# Shaping an antibody against diphthamide biosynthesis protein 3

The target is diphthamide biosynthesis protein 3, a small protein that helps make diphthamide, a modified histidine in elongation factor 2. Its binding site here combines cysteine-bearing loops and neighbouring strands with a stretch near the N-terminus.

Target sequence: MTVFHDEVEIEDFEYDEETETYYFPCPCGDRFAITKEDLENGEEVATCPSCSLIVKVIYDKEQFMCGEVIEAPKTSENKLELAQS

Starting antibody Fv: VH: EVQLVESGGGVVQPGRSLRLSCAASGFTFSDSSMHWVRQAPGKGLEWVAVISFIRGDTYYADSVKGRFTISRDNSKSTLYLQMNNLRAEDTAVYYCARLNYVPRSDGGSVAFYFDYWGQGTLVTVSS VL: QSVLTQPPSVSAAPGQKVTISCSGSSSITDLDGVSWYQQLPGTAPKLLIYDASKRHSGIPDRFSGSKSGTSATLGITGLQTGDEADYYCGTVRFRKPGFVFGGGTKLTVL

Co-folded model of the target and the binder:
């Protein structure tokens, strides 16, 4: 039986457009990661590469399987940098 | 054996900068999350900063954010702390520490702890 | 910010037993992974206990750890004068990077 460190809603992840990856902080100082492609394929496990912890990602798989990106809230700093476009 | 040796401490005036180093040996430095922890004279331990080892992510205590920068050079097995705009309240012994972890027996999480510490280096910020 | 509360001091005679408590605030959801550190006068901290109850290599079995709910306890039996030190509990914060230590407990052996 897989035992997750935590269950985290995808909306609580921070999305990095450059890597197309959703991140969430790990207690070890690194980040749990799951890619947009993984989510589109129905994956629900985000892994920390440093300590190998896993969290279960809670999201609407139907919405992702149609190829849409879940709009994760950006950090306050990222929202203020609208000039990226 | 695992060794961590800090250096670079000294007496400086407020507003000045210092760079601390921590030389590591006896383990694979590039596989470890490294931390700085400080202790003001007569006070308890205060966590300061972390740098992760795969992505090099950094995080800071609120008391030092924007003034301190943690970094590492894996080719030299050395951890650094650049301390800018020093204040009197930054006076402390600064320790580097290695974070270790083990899966808990319940299988649901991980326990994290500092298994090795350096001897510390004293930073004194005074006029 | 997470707060771990320890008594400021404890004391006992040589050969006796003491316990040191570590209590979490509401911002710390679980102390199961707590670690304990000994700091002898003028020295760096040294790991005693990790994962609430596991002794680090070389730590004698008169040092023990336990947990209950949001509280953890370090036990020291057969006290020696060389056990006079400050003792700290610590853990990582839930869902945030970083580590938090208790305020420390000074042990006096009288």
């Amino acid at each position: 039986m897989t035992v997750f460190h935590d269950e985290v809603e995808i909306e609580d992840f921070e999305y990095d457009e450059e890597t197309e990856t959703y991140y969430f902080p790990c207690p070890c100082g690194d980040r749990f990661a799951i890619t947009k492609e993984d989510l589109e394929n129905g994956e629900e496990v985000a892994t920390c590469p440093s300590c190998s912890l896993i969290v279960k990602v809670i999201y609407d798989k139907e919405q992702f399987m149609c190829g849409e990106v879940i709009e994760a809230p950006k950090t306050s700093e990222n929202k203020l940098e609208l000039a990226q476009s | 054996e695992v060794q961590l040796v800090e250096s670079g401490g000294g007496v400086v005036q407020p507003g000045r900068s210092l760079r601390l180093s921590c030389a590591a040996s006896g383990f694979t430095f590039s596989d470890s999350s490294m931390h700085w922890v400080r202790q003001a004279p007569g006070k308890g331990l205060e966590w300061v900063a972390v740098i992760s080892f795969i992505r090099g992510d950094t995080y800071y205590a609120d008391s030092v954010k924007g003034r301190f920068t943690i970094s590492r050079d894996n080719s030299k097995s050395t951890l650094y702390l650049q301390m800018n705009n020093l204040r009197a309240e930054d006076t402390a012994v600064y320790y580097c520490a290695r974070l270790n972890y083990v899966p808990r027996s319940d299988g649901g999480s991980v326990a994290f702890y500092f298994d090795y510490w350096g001897q510390g280096t004293l930073v004194t910020v005074s006029s | 910010q997470s707060v771990l509360t320890q008594p400021p001091s404890v004391s006992a005679a040589p050969g006796q037993k003491v316990t040191i408590s570590c209590s979490g605030s509401s911002s710390i959801t679980d102390l199961d992974g707590v670690s304990w550190y000994q700091q002898l006068p003028g020295t760096a901290p040294k790991l005693l206990i990790y994962d609430a109850s596991k002794r680090h290599s070389g730590i004698p079995d008169r040092f023990s750890g336990s947990k209950s709910g949001t509280s953890a306890t370090l036990g020291i039996t057969g006290l020696q004068t060389g056990d006079e030190a400050d003792y700290y509990c610590g853990t990582v914060r839930f869902r945030k990077p970083g580590f938090v230590f208790g305020g420390g407990t000074k042990l006096t052996v009288l």

The prefixes H: and L: mark the antibody's heavy and light chains, target residues have no prefix, and numbering is sequential along each chain. All structures and binding effects come from computation, not measurement. Each trial modifies the current lead, initially the starting design.

## Around the cysteine loops

Problem 1. Does the variant with H:F53→S, H:Y101→T and L:F94→W lose affinity for the target?

Solution. No, predicted affinity is preserved, and the current lead stays. The smaller heavy-chain residues only graze S50 and C51, while L:W94 trades packing on D6 for packing and a backbone hydrogen bond with H5. New backbone bonds to I54 and P27 may help offset the losses.

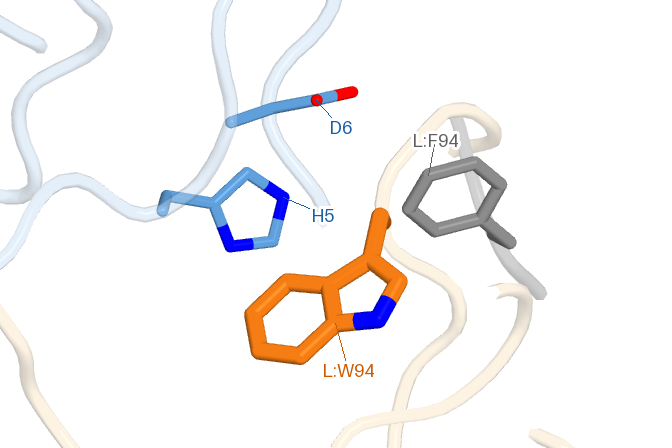
L:F94→W beside H5 and D6, with the old side chain gray, the new one orange and target residues blue. These views use one predicted model apiece and draw its polar contacts as dashes; some don't hold up in repeat predictions, and the text doesn't count them.

Problem 2. Compare the H:G108→P, L:V92→N, L:P97→H variant with the current lead: which binds more tightly?

Solution. Neither; they look equivalent in the model. H:P108 settles against V3, L:N92 still meets P27, and L:H97 reaches G29 as well as P25, but packing on R31 and D6 is lost elsewhere.

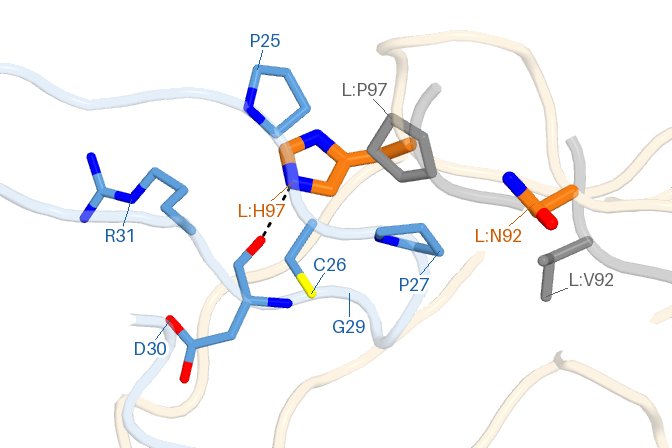
L:P97→H and L:V92→N near P25, P27 and G29.

Problem 3. Is H:V50→T with L:G98→R beneficial, detrimental or neutral?

Solution. Detrimental, by prediction. Beforehand, H:V50 rests against G29 and L:G98 brushes P27. The variant cannot be placed reliably on the target, so no new contacts explain the loss.

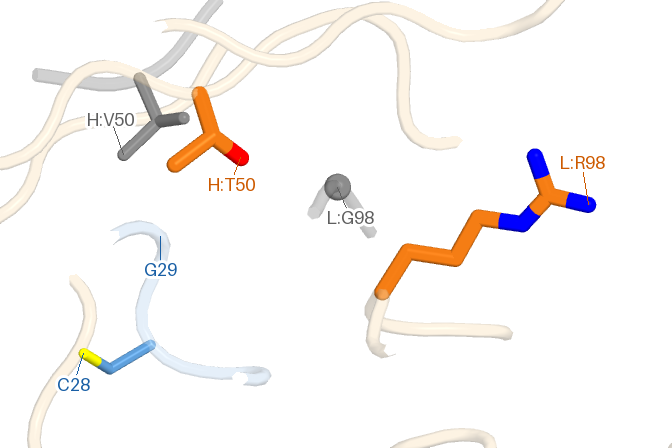
H:V50→T and L:G98→R, shown with C28 and G29.

Problem 4. Could you check whether H:S33→I, H:D57→F and H:G107→F give the target a stronger partner?

Solution. No, an equivalent one is predicted. H:F107 gains packing on T2 and I54 and a backbone bond to V3. However, packing alone replaces the hydrogen bond from H:S33 to C28, and H:F57 touches D30 and R31 without the old salt bridge. These exchanges may cancel.

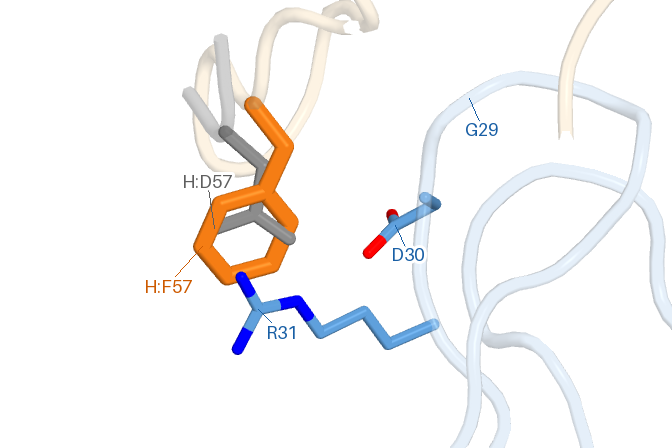
H:D57→F beside G29, D30 and R31.

Problem 5. Would the L:F94→N variant outcompete the current lead?

Solution. Plausibly not; they are modelled as evenly matched. Packing on D6 gives way to a backbone hydrogen bond with H5, suggesting that the ring is dispensable in this pose.

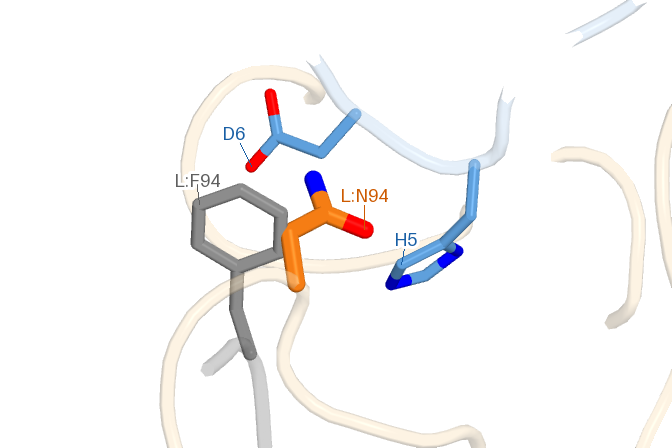
L:F94→N beside H5 and D6.

Problem 6. Does H:F53→I cost affinity?

Solution. No, computed affinity holds. Isoleucine lies against S50 as phenylalanine does, although H:Y101 loses its hydrogen bond to S50 and H:F112 leaves C51.

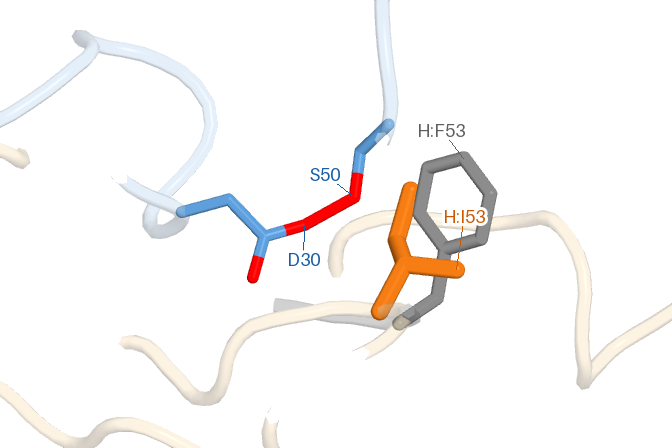
H:F53→I near D30 and S50, with the old binder overlaid on the new pose.

Problem 7. Which binds more tightly, the H:G107→A variant or the current lead?

Solution. Neither, according to the prediction. Where glycine has no lasting contact, alanine forms a backbone bond with V3, but the pose shifts and L:F94 leaves D6.

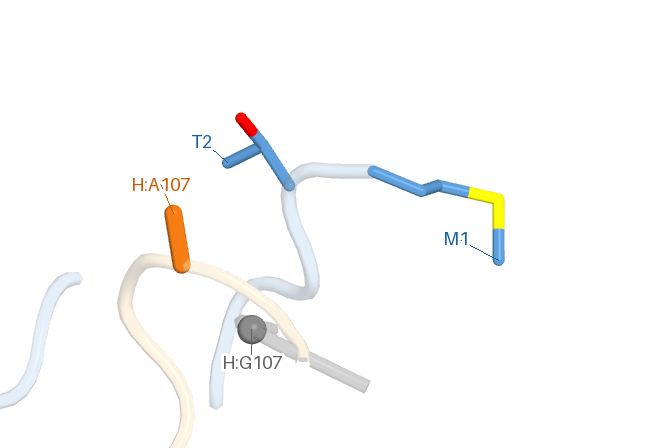
H:G107→A near M1 and T2, with the old binder overlaid on the new pose.

Problem 8. Which label suits H:I54→L with L:F94→D: beneficial, detrimental or neutral?

Solution. Neutral, as modelled. H:L54 keeps P49 but loses S50, and L:D94 puts a negative charge near D6 in place of packing. Both look unfavourable, so the contacts leave the tie unexplained.

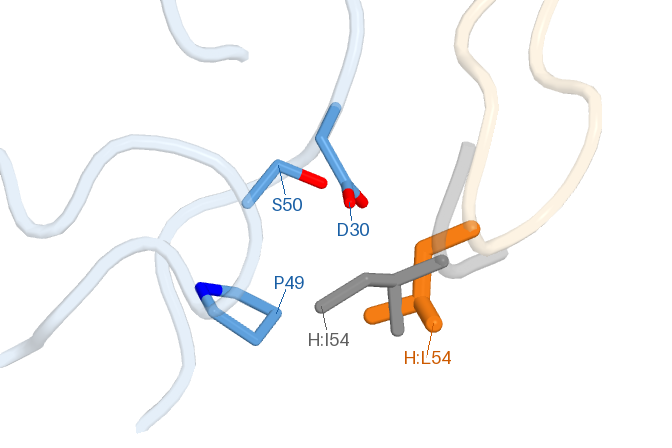
H:I54→L near D30, P49 and S50.

Problem 9. Do H:F53→Y and H:G108→V give the target a stronger partner?

Solution. No, the computed partner is equivalent. The tyrosine adds a hydrogen bond to the S50 backbone, and valine packs against V3 and I54 where glycine only skims V3. L:G98 also bonds to P27, while L:F94 loses D6. Extra contacts need not improve a design.

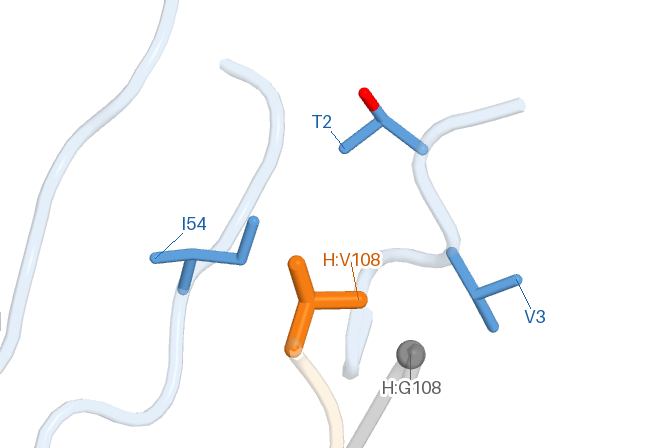
H:G108→V near T2, V3 and I54, with the old binder overlaid on the new pose.

Problem 10. Would a variant with H:Y101→F, H:G107→P and L:D32→F outcompete the current lead, still the starting design?

Solution. Yes, it is predicted to, and it becomes the current lead. H:F101 gives up the hydrogen bond to S50 but packs against S50 and C51. Two previously unengaged positions join in: H:P107 meets M1 and bonds to the V3 backbone, and L:F32 covers H5 and P27. Elsewhere, L:G98 gains a backbone bond to P27, while H:F112 leaves P27 and L:F94 leaves D6.

Proline may stiffen the loop, and an aromatic ring plausibly suits H5 and P27 better than a carboxylate, but no single mutation can take the credit.

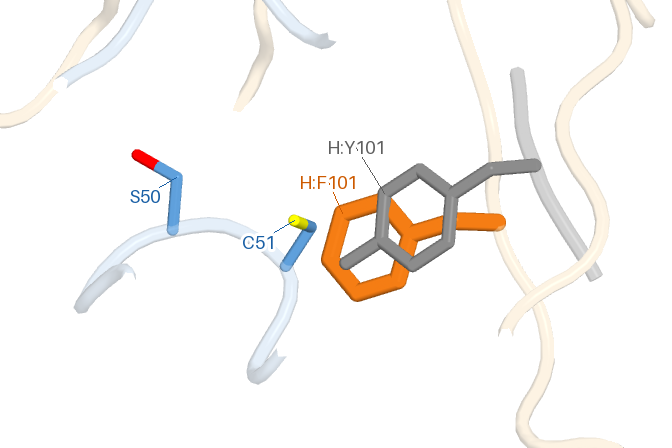
H:Y101→F beside S50 and C51.

## CDR-H2 and the turn at G29

Problem 11. Does the H:S52→R, L:R93→K variant lose affinity?

Solution. Yes, predicted affinity is lost, and the pair is dropped. In the current lead, H:S52 sits against D30 and L:R93 hardly reaches P27. Arginine might seem a natural partner for D30, but the variant has no dependable pose, leaving the cause open.

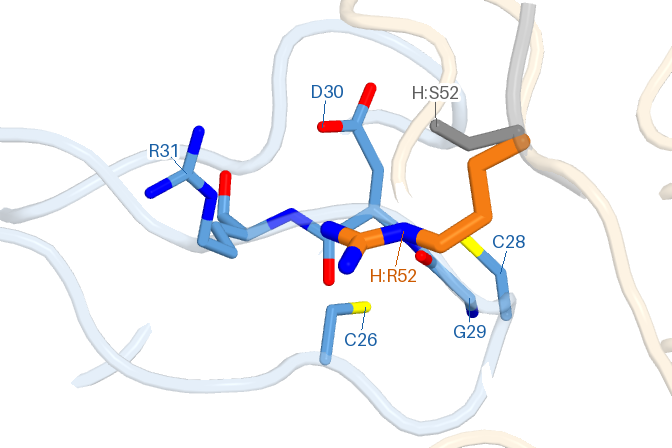
H:S52→R near G29, D30 and R31, with the variant overlaid on the earlier design's pose.

Problem 12. Compare the H:S52→Y, H:I54→V variant with the current lead: which binds more tightly?

Solution. The variant, by a large predicted margin, and it takes over as the current lead. The pose shifts: H:Y52 meets G29 instead of D30, while H:V54 leaves P49 to pack against G29 and D30 and bond to the G29 backbone. H:F53 moves from S50 onto C28 and G29, and H:F101 gains C28. H:V50 loses G29, and the salt bridge from H:R55 to D30 disappears.

Glycine leaves its backbone accessible, so a close fit around G29 plausibly outweighs the lost charge pair. The gain belongs to the two mutations together.

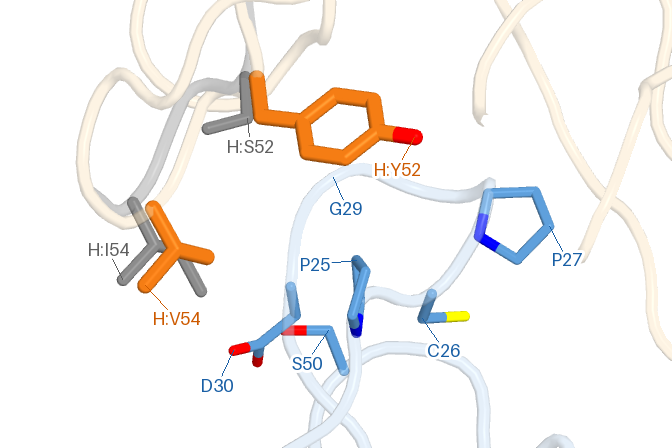
H:I54→V and H:S52→Y near G29, D30 and S50, with the old binder overlaid on the new pose.

Problem 13. Is H:F53→D beneficial, detrimental or neutral?

Solution. Strongly detrimental in the prediction. Aspartate scarcely reaches C28 and G29, which the ring covers, and new packing of L:F94 on H5 does not compensate. Serine, isoleucine and tyrosine are tolerated here in the earlier pose, so the shift seems to have created a need for nonpolar cover.

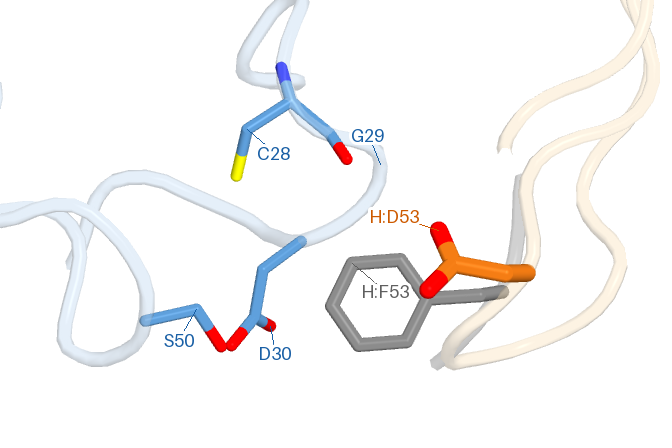
H:F53→D near C28, G29, D30 and S50.

## The flanks near H5 and R31

Problem 14. Could you check whether L:L31→G gives the target a stronger partner?

Solution. Yes, a stronger one is predicted, and it becomes the current lead. Leucine only brushes H5 and D6; glycine still brushes H5, and L:R95 gains packing on D6. Removing the side chain may let nearby loops settle, though the contacts explain little.

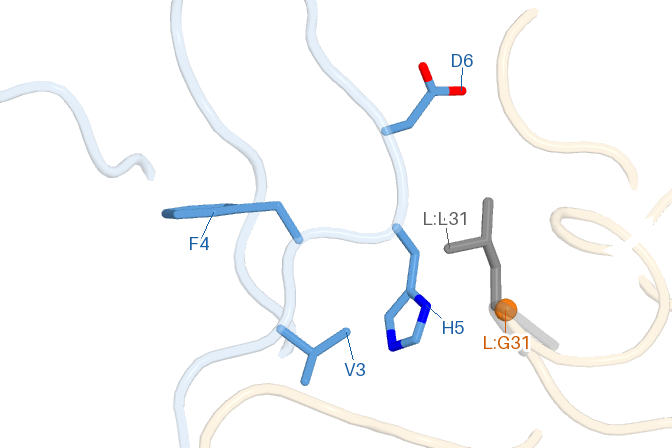
L:L31→G near V3, F4, H5 and D6.

Problem 15. Would the H:R55→F variant outcompete the current lead?

Solution. Plausibly not; the model has them evenly matched, so arginine stays. Phenylalanine keeps the packing on R31 without the like charge. H:D57 gains a salt bridge to R31, H:Y52 reaches C26 and H:F53 bonds to the G29 backbone, so the contacts do not explain the lack of gain.

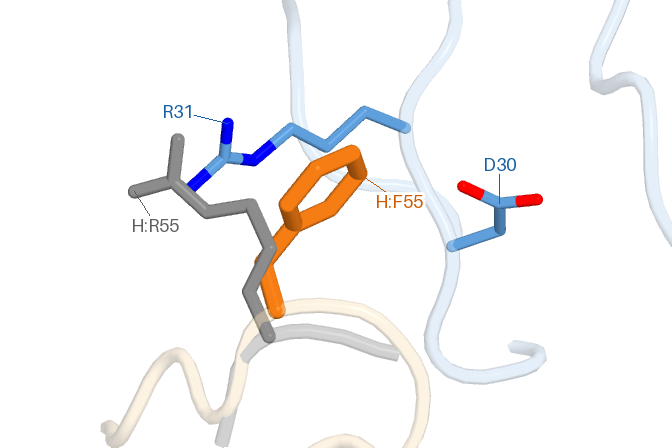
H:R55→F beside D30 and R31.

Problem 16. Does the variant with H:F53→R, H:R55→W and H:Y59→A lose affinity?

Solution. Yes, predicted affinity falls sharply. H:R53 still covers C28 and G29 and adds hydrogen bonds to C28 and S50, while H:W55 keeps R31 and bonds to D30. But H:A59 loses P25, H:S33 and H:L99 release C28, and H:G108 loses its bond to I54. A charge at H:53 may again be costly, though the other mutations could share the blame.

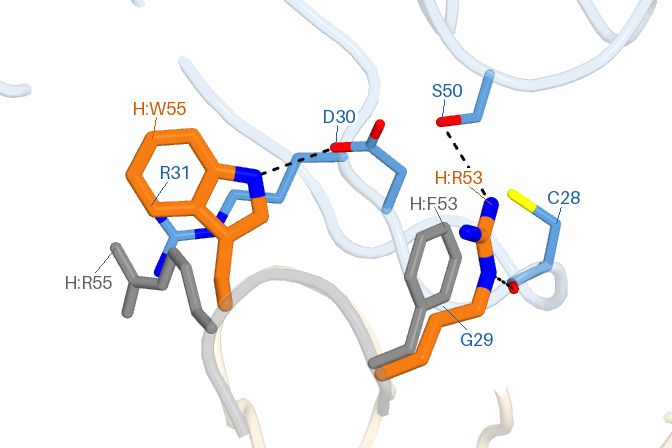
H:F53→R and H:R55→W near C28, G29, D30, R31 and S50.

Problem 17. Which binds more tightly, the H:R55→F, H:D106→E variant or the current lead?

Solution. Neither; they are computed to be equivalent. H:F55 again meets R31, with the same neighbouring gains as in trial 15. H:E106 lies against V3 just as aspartate does, and L:R95 loses its packing on D6.

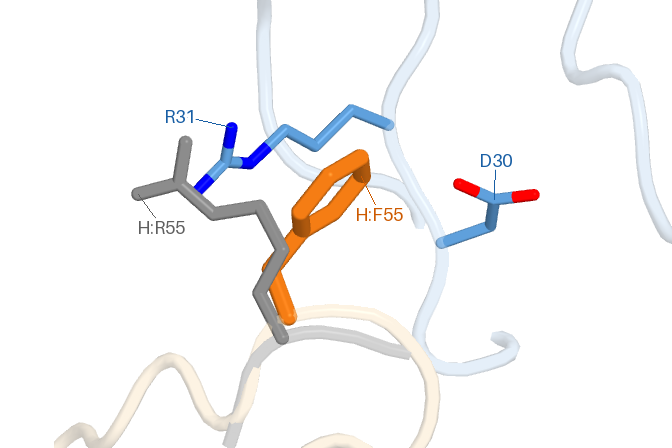
H:R55→F in this variant, shown with D30 and R31.

## The whole interface

The best design comes from trial 14 and is predicted to bind far better than the start. It carries H:S52→Y, H:I54→V, H:Y101→F, H:G107→P, L:L31→G and L:D32→F.

Final sequence: VH: EVQLVESGGGVVQPGRSLRLSCAASGFTFSDSSMHWVRQAPGKGLEWVAVIYFVRGDTYYADSVKGRFTISRDNSKSTLYLQMNNLRAEDTAVYYCARLNFVPRSDPGSVAFYFDYWGQGTLVTVSS VL: QSVLTQPPSVSAAPGQKVTISCSGSSSITDGFGVSWYQQLPGTAPKLLIYDASKRHSGIPDRFSGSKSGTSATLGITGLQTGDEADYYCGTVRFRKPGFVFGGGTKLTVL

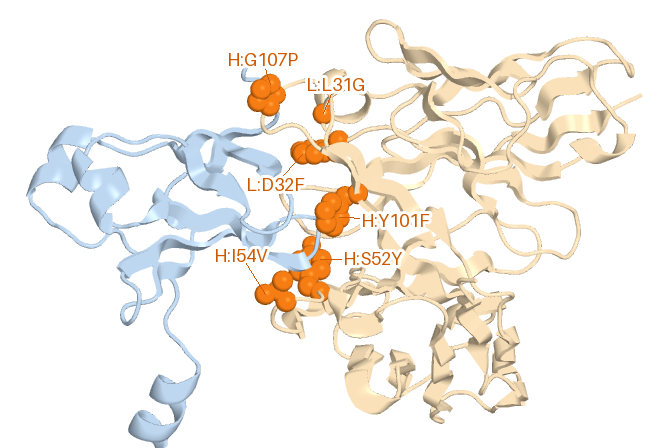
The final complex, with the target pale blue, the binder pale orange and side chains that differ from the start as orange spheres.

The predictions favor close, largely nonpolar cover of P27, C28 and G29. Aromatic H:Y52, H:F53, H:F101 and H:F112 supply it with aliphatic H:V54, H:L99 and L:V92, while H:S33 and H:V54 hydrogen-bond to the target backbone. Around this centre, H:Y59 and L:P97 meet P25, and H:V110 and L:F32 end up against L53.

On the flanks, the favored design has glycine at L:31, proline at H:107 and positive L:R95 paired with D6. L:F94 finishes among V8, F24, P27, F32 and V55, so its early tolerance of substitution may no longer hold.

The predictions argue most clearly against charge at H:53 in the final pose, and also against the combinations that put arginine at H:52 or L:98. Adding contacts near V3 or relieving the like charge at R31 is not enough by itself; the largest predicted gain comes with fitting the turn at G29.